The target is the bacterial UPF0251 protein VVA1436: MPRPKKPRTIGCMPKASCFKPNGIPAHNLPCIALEADELEALRLADVLQLHQLEAAQSMGVSRQTFGNIIKRARNKVALCLVEGKVLTLPNQSQDKEKEA

The starting antibody Fv, numbered sequentially along each chain (H: heavy, L: light; target residues have no prefix): VH: EVQLQQPGPVLVKPGASVRMSCKASGYNVNNSYMNWVKQSHGKSLEWIGIIFFKYGNPKYNQKFKGKATLTVDTSSSTAYMELNSLTSEDSAVYYCTRINPYYPPDYGMDYWGQGTSVTVSS VL: DVVLTQTPLSLPVNIGDQASISCKSTKSLDVKYAPPLLDWYLQKPGQSPQLLIYLASNRASGVPDRFSGSGSGTDFTLKISRVEAEDLGVYYCFQNLGTYTFGSGTKLEIK

Co-folded model of the target and the binder:
């Protein structure tokens, strides 16, 4: 299910917790969860375009560990695009459910 | 609600060490960063370092390498900072603050502890 | 290392005035596929800092729309369209491109 157009809230960013194909309700699609460290790795490597060593240092991991994280993250994004899956993103509601 | 709880003021002698805590509640700390920030009386804010709970390896401002040691205990949702070899220049308020771990990633320090005042006095 | 210089250091205003605070960086904070990595924080008297603006121009949650950020490259501005009493305090810019640096601070105070 696509979220409504970005609601205007005073001083707030609109919240979005998934990306999905349009026109198909999300409960009819398989999901892949992108974890917060995977999202951070995408930001460092692909949005900010830091060299892998600098990106790894920012996260406090080895270059090899960073490489594993970014590879997983890229694979999850690619699977959602190629196979039409829902990409779920880190949000506070899901964390509360996990702590039950 | 998100809270970062820090201990109250401490008075320490020169040359000693102090270890202070930052206990997080209201969110899952595991996949998140914690920052530490120094504010000397009447002065600007200084970034000390950052640590990712899941991985536990800190990154420091070069000025604070050897002075500060950052650690975490994910099971208690607590970050720690130890300051060693204290001098009067270390007298300051020390804040912990989180980087928002949730989407959309704004990379901002959106919640701050109340600060721990450290006074180094002979 | 990046240095952030704010002007003015002190900004006396009356309630209802517009206020404008400048932050200048020694290095460009632009990135190719993202807004500039510059934030603004407010520290009210006796309180911890609070996030106002991230990525140069985005208001944080709960921040009134009288606050706006702008700029790119090395030059950034925070504006307050109508100053209110609760806006008093010290404003800091902050950058997180490579290293993390706070600006020198600007004290907003009522005349």
């Amino acid at each position: 299910m696509p979220r409504p157009k970005k609601p205007r809230t005073i001083g707030c960013m609109p919240k979005a917790s998934c990306f999905k194909p349009n026109g198909i309700p999300a409960h009819n699609l398989p999901c892949i969860a992108l974890e917060a460290d995977e999202l951070e790795a995408l930001r460092l490597a692909d949005v900010l375009q830091l060299h892998q060593l600098e990106a790894a240092q920012s996260m406090g991991v080895s270059r090899q560990t960073f490489g594993n994280i970014i590879k997983r993250a890229r694979n999850k994004v690619a699977l959602c695009l190629v196979e039409g899956k829902v990409l779920t993103l880190p949000n506070q509601s899901q964390d509360k459910e996990k702590e039950a | 609600e998100v809270q970062l709880q820090q201990p109250g003021p401490v008075l320490v002698k020169p040359g000693a060490s102090v270890r202070m805590s930052c206990k997080a509640s209201g969110y899952n700390v595991n996949n998140s960063y914690m920052n530490w920030v120094k504010q000397s009386h009447g002065k600007s804010l200084e970034w000390i370092g950052i640590i990712f709970f899941k991985y536990g390896n800190p990154k420091y401002n070069q000025k604070f390498k050897g002075k500060a040691t950052l650690t975490v205990d994910t099971s208690s949702s607590t970050a720690y900072m130890e300051l060693n070899s204290l001098t009067s220049e270390d007298s300051a308020v020390y804040y912990c603050t989180r980087i928002n771990p949730y989407y959309p990633p704004d990379y901002g320090m959106d919640y701050w502890g109340q600060g721990t005042s450290v006074t180094v006095s002979s | 290392d990046v240095v952030l210089t704010q002007t003015p250091l002190s900004l006396p205003v009356n309630i209802g005035d517009q206020a404008s605070i400048s932050c200048k960086s020694t290095k460009s904070l632009d990135v190719k596929y993202a807004p500039p990595l510059l934030d603004w924080y407010l520290q009210k008297p006796g309180q911890s800092p609070q996030l106002l603006i991230y990525l140069a121009s985005n208001r944080a949650s709960g921040v009134p729309d009288r606050f706006s950020g702008s700029g790119s490259g090395t030059d950034f501005t925070l504006k307050i369209s109508r100053v209110e009493a609760e806006d008093l305090g010290v404003y800091y810019c902050f950058q997180n491109l490579g290293t993390y640096t706070f600006g020198s601070g600007t004290k907003l105070e009522i005349k």

All structures and outcomes here come from computer prediction, and real binding may differ.

## Variant 1

We begin with H:G26->L + H:Y55->F + L:S61->F. The glycine backbone hydrogen-bonds to Q92, the tyrosine hydrogen-bonds to D37 and rests against V61 and I69, and the serine makes no steady contact.

Predicted binding is reduced, with no reliable pose. Phenylalanine lacks the hydroxyl for D37, which may contribute. The starting design remains the running best, our base until something beats it.

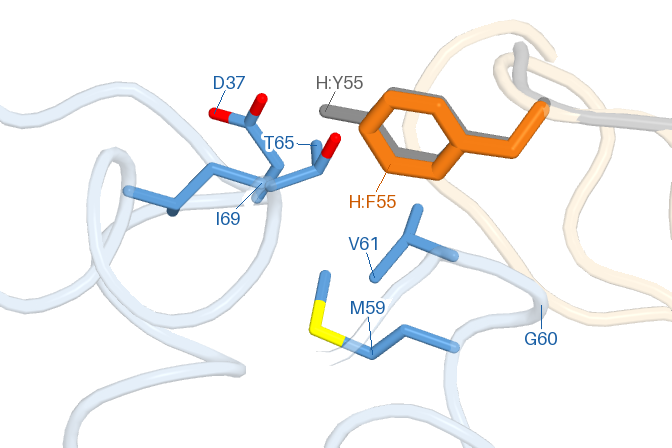
H:Y55->F near D37, V61 and I69, with the old side chain gray, the new orange and the target blue. Each close-up shows one of several predicted models, with close polar atoms joined by dashes; a bond that most other predictions lack is treated as absent in the text.

## Variant 2

H:Y55->H + L:K32->G + L:R59->Q revisits that tyrosine. The lysine only grazes Q49, and the arginine has no steady partner.

Predicted affinity falls sharply, and the pose is uncertain. Histidine, smaller and more polar, may cover V61 and I69 poorly.

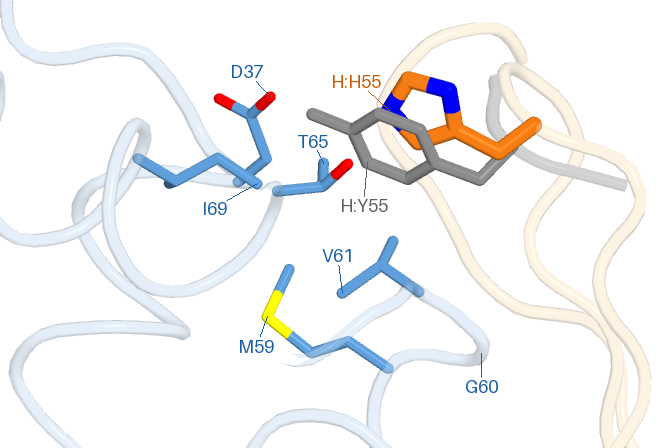
H:Y55->H overlaid near D37, V61 and I69.

## Variant 3

Next comes H:N28->Y + H:Y102->W + H:P104->T. H:N28 touches D95 and H:P104 touches M13, while H:Y102 lies along P90, N91 and Q92 and hydrogen-bonds to D95.

This is computed to be strongly unfavorable, leaving no trustworthy pose. Two larger rings might crowd the region around D95.

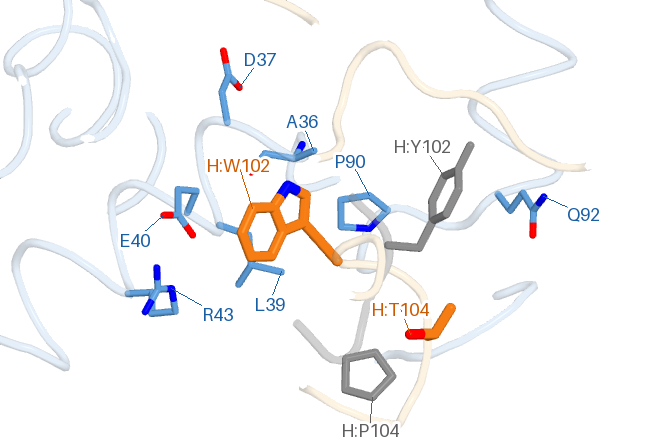
H:Y102->W + H:P104->T with R43, P90 and Q92.

## Variant 4

In H:P101->L + H:D106->P + L:N96->H, only H:P101 starts near the target, brushing A36 and P90.

Predicted binding is improved, and all three mutations enter the running best. H:L101 now packs against E40, while the other two stay out of steady contact; H:Y33 loses M59 and H:Y103 loses F19. Leucine's longer reach plausibly helps, though the new proline could also stiffen CDR-H3.

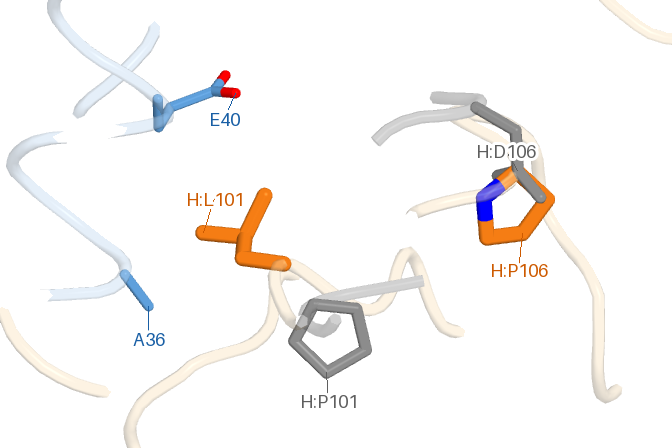
H:P101->L + H:D106->P beside A36 and E40.

## Variant 5

Now consider H:G26->R + H:Y27->F + H:K54->G + H:Y102->K. The first two positions skim E99, H:K54 forms a salt bridge with D37, and H:Y102 lines P90 through Q92 and bonds to D95.

The set is predicted to destabilize the complex greatly, and no clear pose emerges. Losing both a salt bridge and an aromatic surface is a likely cause.

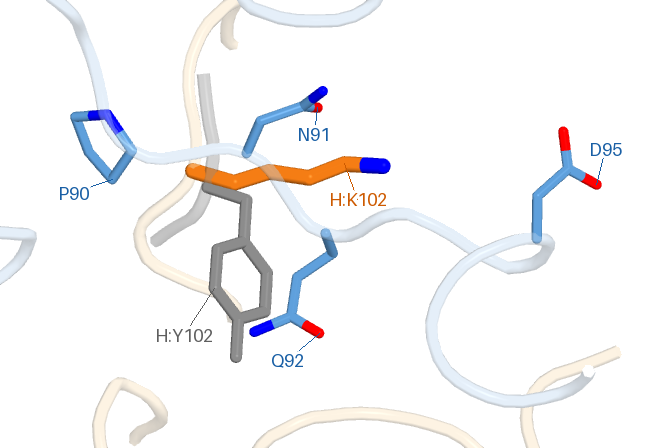
H:Y102->K with P90, N91, Q92 and D95.

## Variant 6

H:Y55->F + H:Y102->R + H:Y103->H replaces the tyrosines bonded to D37, D95 and the A16 backbone, respectively. H:Y103 also touches S17, L39 and L89 and pairs backbones with P90.

The variant underperforms in silico. H:F55 keeps its packing and adds M59, but loses the D37 bond. H:R102 forms a salt bridge with D95 yet leaves P90, and H:H103 gives up A16 and L39. The new charge pair apparently cannot repay these losses.

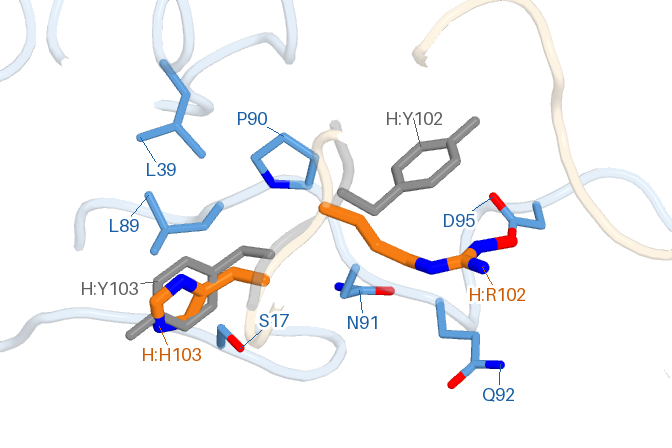
H:Y103->H + H:Y102->R among L39, L89, P90 and D95.

## Variant 7

In H:Y27->K + H:Y55->T + H:Y107->L + L:Y33->A, the outgoing tyrosines respectively graze E99, bridge D37 to V61 and I69, lean on R43, and touch Q49.

Predicted affinity drops steeply, without a dependable pose. Threonine is probably too short to span D37 and I69, though any of the lost rings could matter.

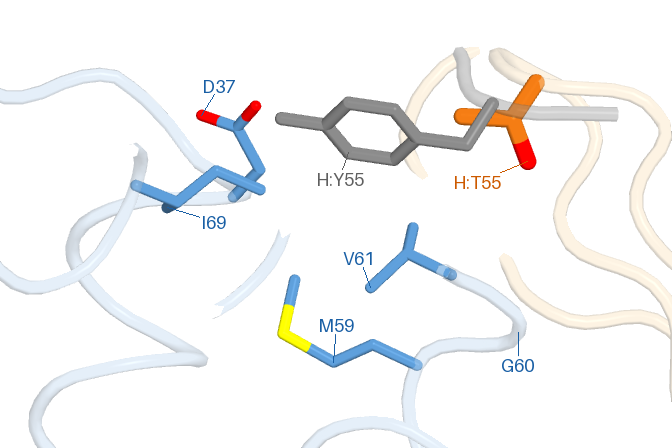
H:Y55->T near D37, V61 and I69.

## Variant 8

We turn to H:Y33->S + H:K54->Y + H:L101->I. H:Y33 hydrogen-bonds to E40 and the S58 backbone, H:K54 pairs with D37, and H:L101 rests on E40.

Predicted binding is greatly reduced, and the placement is unresolved. Support for both acidic residues may be lost together.

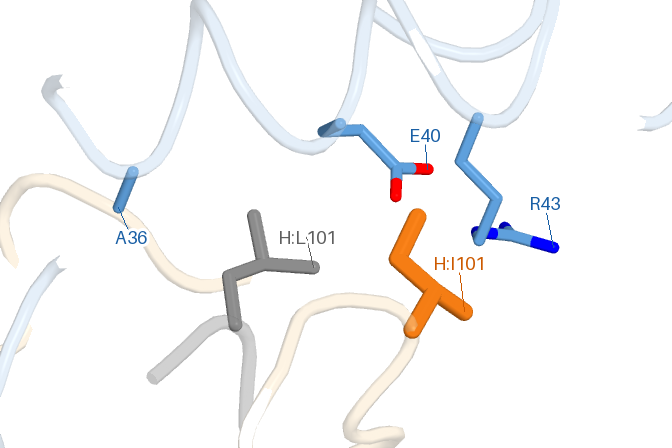
H:L101->I overlaid near A36, E40 and R43.

## Variant 9

H:K59->L + H:Y103->F + H:Y107->F alters a lysine skimming Q57 and S58, the tyrosine reaching A16 and L39, and the tyrosine against R43.

The combination is computed to be unfavorable. H:L59 still skims Q57 and H:F107 keeps R43. H:F103 holds S17, L89 and the P90 backbone but loses A16 and L39, suggesting that the hydroxyl helps seat this ring.

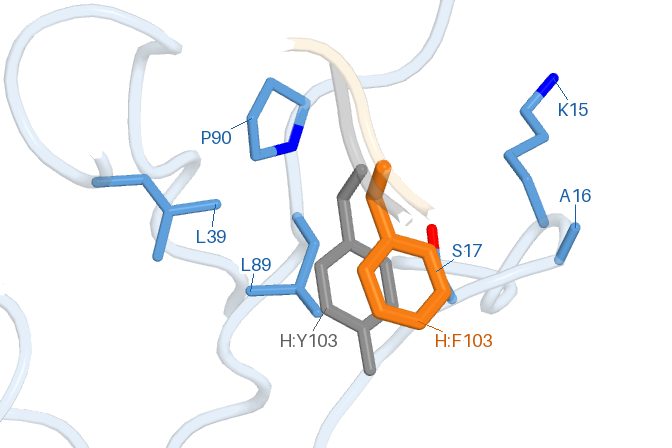
H:Y103->F among A16, L39, L89 and P90.

## Variant 10

Take H:N31->D + H:Y102->F + H:Y103->F + H:M109->D. H:N31 touches A36 and hydrogen-bonds to D95, the tyrosines hold the stretch around P90, and the methionine has no steady contact.

This underperforms badly in silico. The antibody docks differently, with H:F102 on R43 and H:F103 on A36, D37 and E40. H:D31 lands near E35, where like charges probably repel.

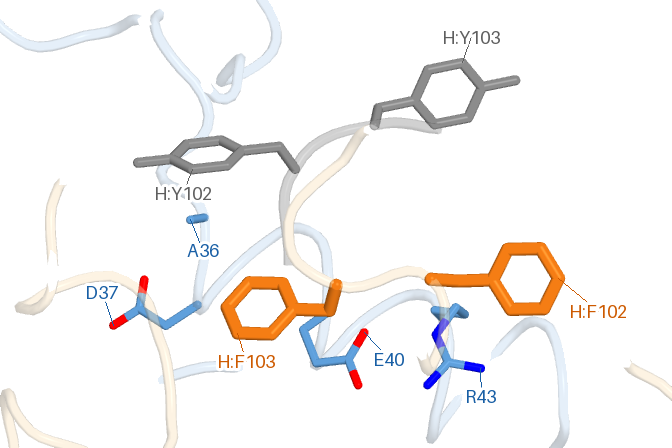
H:Y103->F + H:Y102->F overlaid with A36, D37, E40 and R43.

## Variant 11

In H:F53->P + H:P104->I + L:Y33->G + L:P35->N, only L:Y33 currently has a steady contact, with Q49.

Predicted affinity rises, and the running best takes all four mutations. H:I104 packs against A16 and makes backbone hydrogen bonds with P90 and Q92; the other three make no steady contact. H:Y27 and H:R98 also gain Q92, and H:K54 adds packing on D37. Unlike proline, isoleucine has a backbone NH to donate, a plausible but unisolated source of the gain.

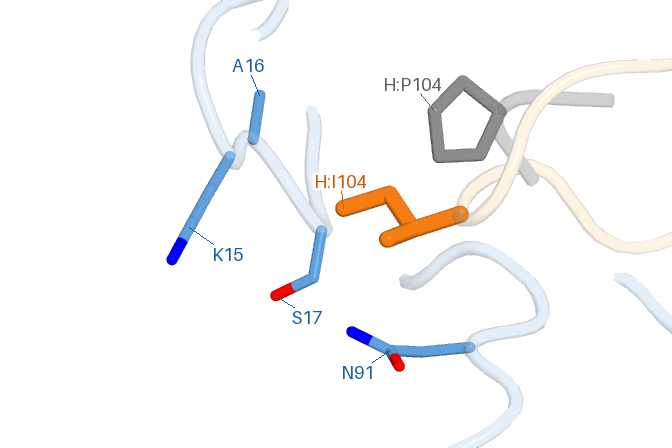
H:P104->I beside K15, A16, S17 and N91.

## Variant 12

Next is H:N28->R + H:Y33->F + H:N100->I + H:L101->N. H:N28 touches D95, H:N100 grazes Q92, H:Y33 bonds to E40 and S58, and H:L101 packs on E40.

The complex is predicted to be strongly destabilized, its pose unclear. Removing the tyrosine hydroxyl and the leucine's greasy surface may leave E40 poorly held.

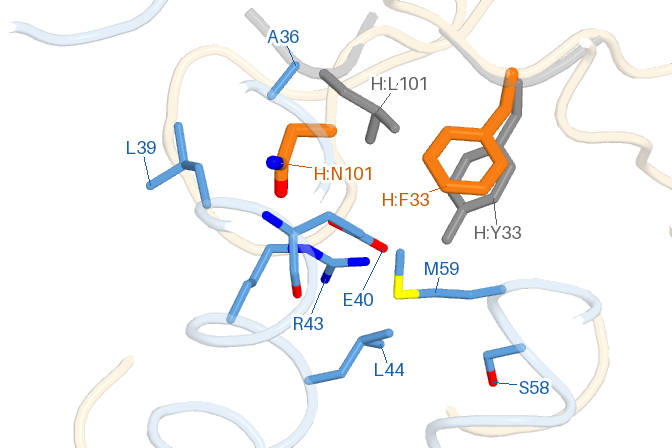
H:Y33->F + H:L101->N overlaid near E40, S58 and M59.

## Variant 13

H:N31->R + H:Y103->D + H:I104->T + H:Y107->R changes contacts with A36 and D95, with L39, L89 and P90, with A16, and with R43, respectively. H:Y107 by now also hydrogen-bonds to R43.

Predicted binding is severely reduced, and no pose is convincing. Aspartate among leucines and arginine facing arginine both look costly.

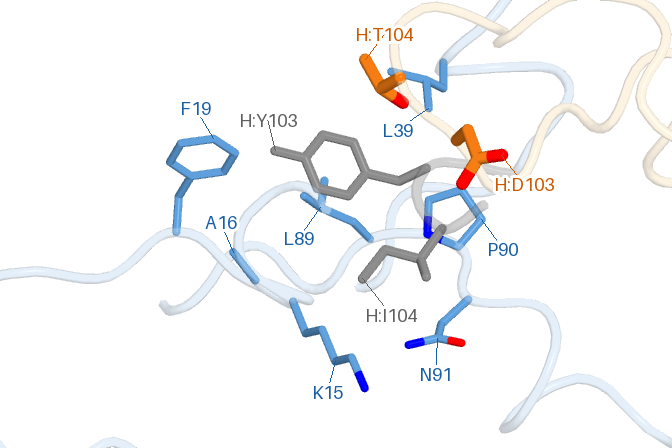
H:Y103->D + H:I104->T overlaid near A16, L39, L89 and P90.

## Variant 14

With H:K54->S + H:Y55->R + H:L101->S, we replace two partners of D37 and one of E40.

The result is computed to be highly unfavorable, with no settled pose. Arginine could pair with D37 but probably suits V61 and I69 poorly, and the serines offer little reach.

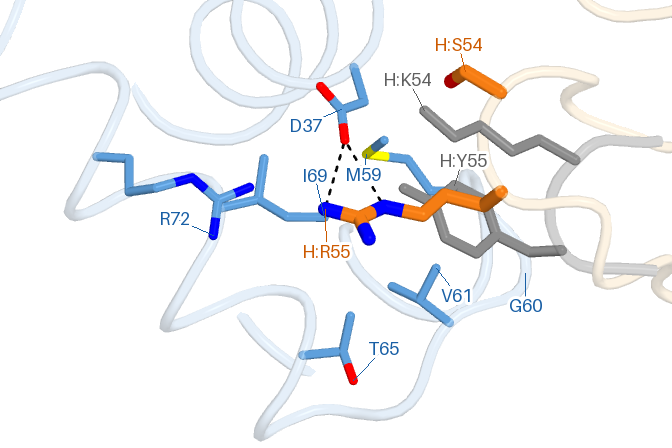
H:Y55->R + H:K54->S near D37, V61, I69 and R72.

## Variant 15

H:K54->L + H:Y55->R + H:N100->D + H:Y102->S changes the same D37 partners, the asparagine grazing Q92, and the ring along P90 through D95.

Predicted affinity falls a long way, and the docking is uncertain. Leucine cannot form a salt bridge and serine covers little surface, so both sites may suffer.

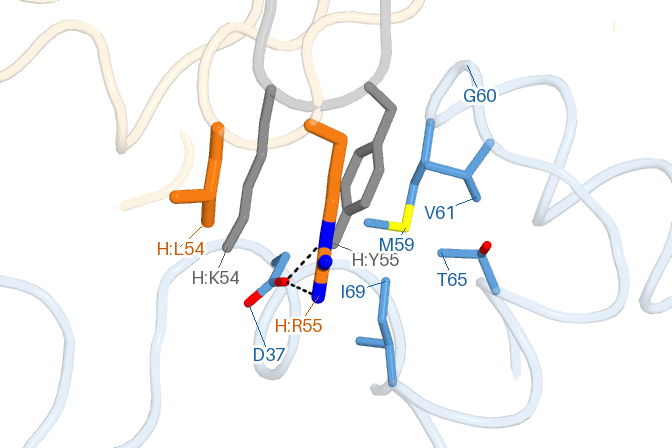
H:Y55->R + H:K54->L near D37, V61 and I69.

## Variant 16

Consider H:F52->N + H:L101->Y + H:I104->L. The phenylalanine packs against D37 and M59, the leucine against E40, and the isoleucine against A16 while pairing backbones with P90 and Q92.

It underperforms the running best in silico. H:N52 trades packing for a bond to the M59 backbone, H:Y101 spreads over A36, D37 and E40, and H:K54 loses packing on D37. H:L104 merely brushes S17 and N91, so a backbone NH alone seems insufficient; side-chain shape or the neighboring mutations may matter.

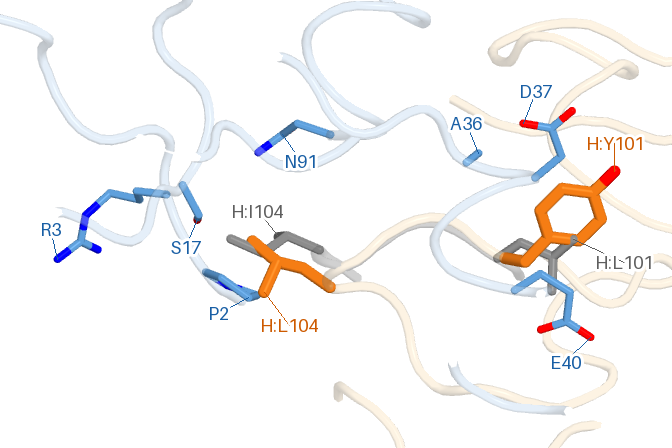
H:I104->L + H:L101->Y with S17, D37, E40 and N91.

## Variant 17

In H:N100->D + H:G108->A + L:N35->P, which restores an original proline, only H:N100 reaches the target, grazing Q92.

Predicted binding is reduced. The pose shifts: H:D100 brushes N91, H:Y102 leaves Q92 and D95 for L34 and E35, H:L101 gains A36, and H:R98 loses Q92. The other two new residues make no steady contact, so altered loop shape may be responsible.

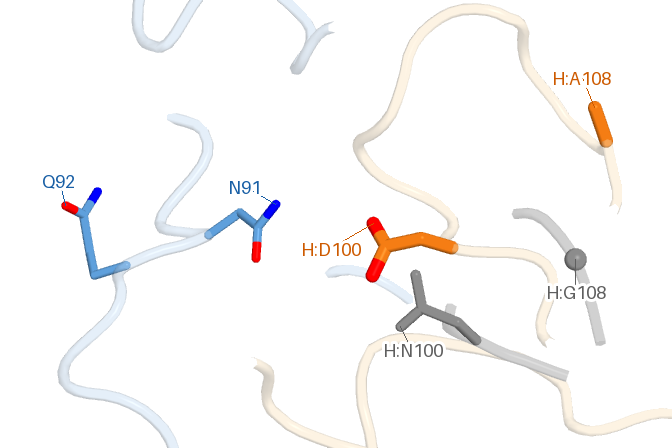
H:N100->D + H:G108->A near N91 and Q92.

## Variant 18

H:Y33->S + H:Y103->N + L:V31->I changes the tyrosine bonded to E40 and S58, the tyrosine against L39, L89 and P90, and a valine touching L48.

This is predicted to destabilize the complex markedly, with no credible pose. Small polar side chains probably cannot fill the space either ring leaves.

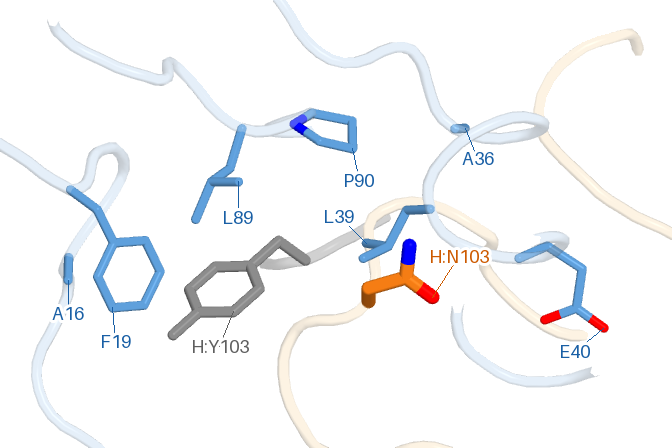
H:Y103->N overlaid near L39, L89 and P90.

## What this target wants

The overall best is variant 11, which also carries variant 4's mutations. It far outperforms the start in silico, with a moderately confident interface.

Its sequence: VH: EVQLQQPGPVLVKPGASVRMSCKASGYNVNNSYMNWVKQSHGKSLEWIGIIFPKYGNPKYNQKFKGKATLTVDTSSSTAYMELNSLTSEDSAVYYCTRINLYYIPPYGMDYWGQGTSVTVSS VL: DVVLTQTPLSLPVNIGDQASISCKSTKSLDVKGANPLLDWYLQKPGQSPQLLIYLASNRASGVPDRFSGSGSGTDFTLKISRVEAEDLGVYYCFQHLGTYTFGSGTKLEIK

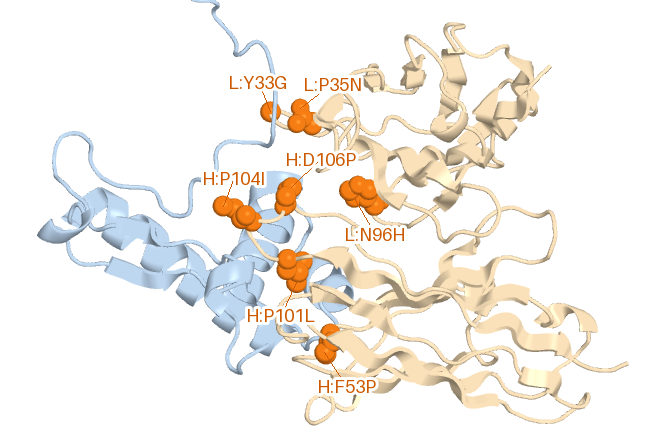
The final complex, with the target pale blue, the binder pale orange and mutated side chains as orange spheres.

Mutations always come in groups here, so individual preferences are inferences. At the acidic helix, the predictions favor a positive H:K54 for D37, tyrosines at H:55 and H:33 that both pack and hydrogen-bond to D37 and E40, an aromatic H:F52, and leucine at H:101 against E40.

Along P90 through D95, they favor tyrosines at H:102 and H:103, followed by isoleucine at H:104, combining hydrophobic packing with backbone pairing. H:N31 and H:R98 add hydrogen bonds to D95 and Q92, while H:Y107 holds R43, and L:V31 and L:L37 cover L48.

They argue against shrinking these interface tyrosines or removing their hydroxyls, giving up the D37 salt bridge, and placing charges against hydrophobic patches or like charges.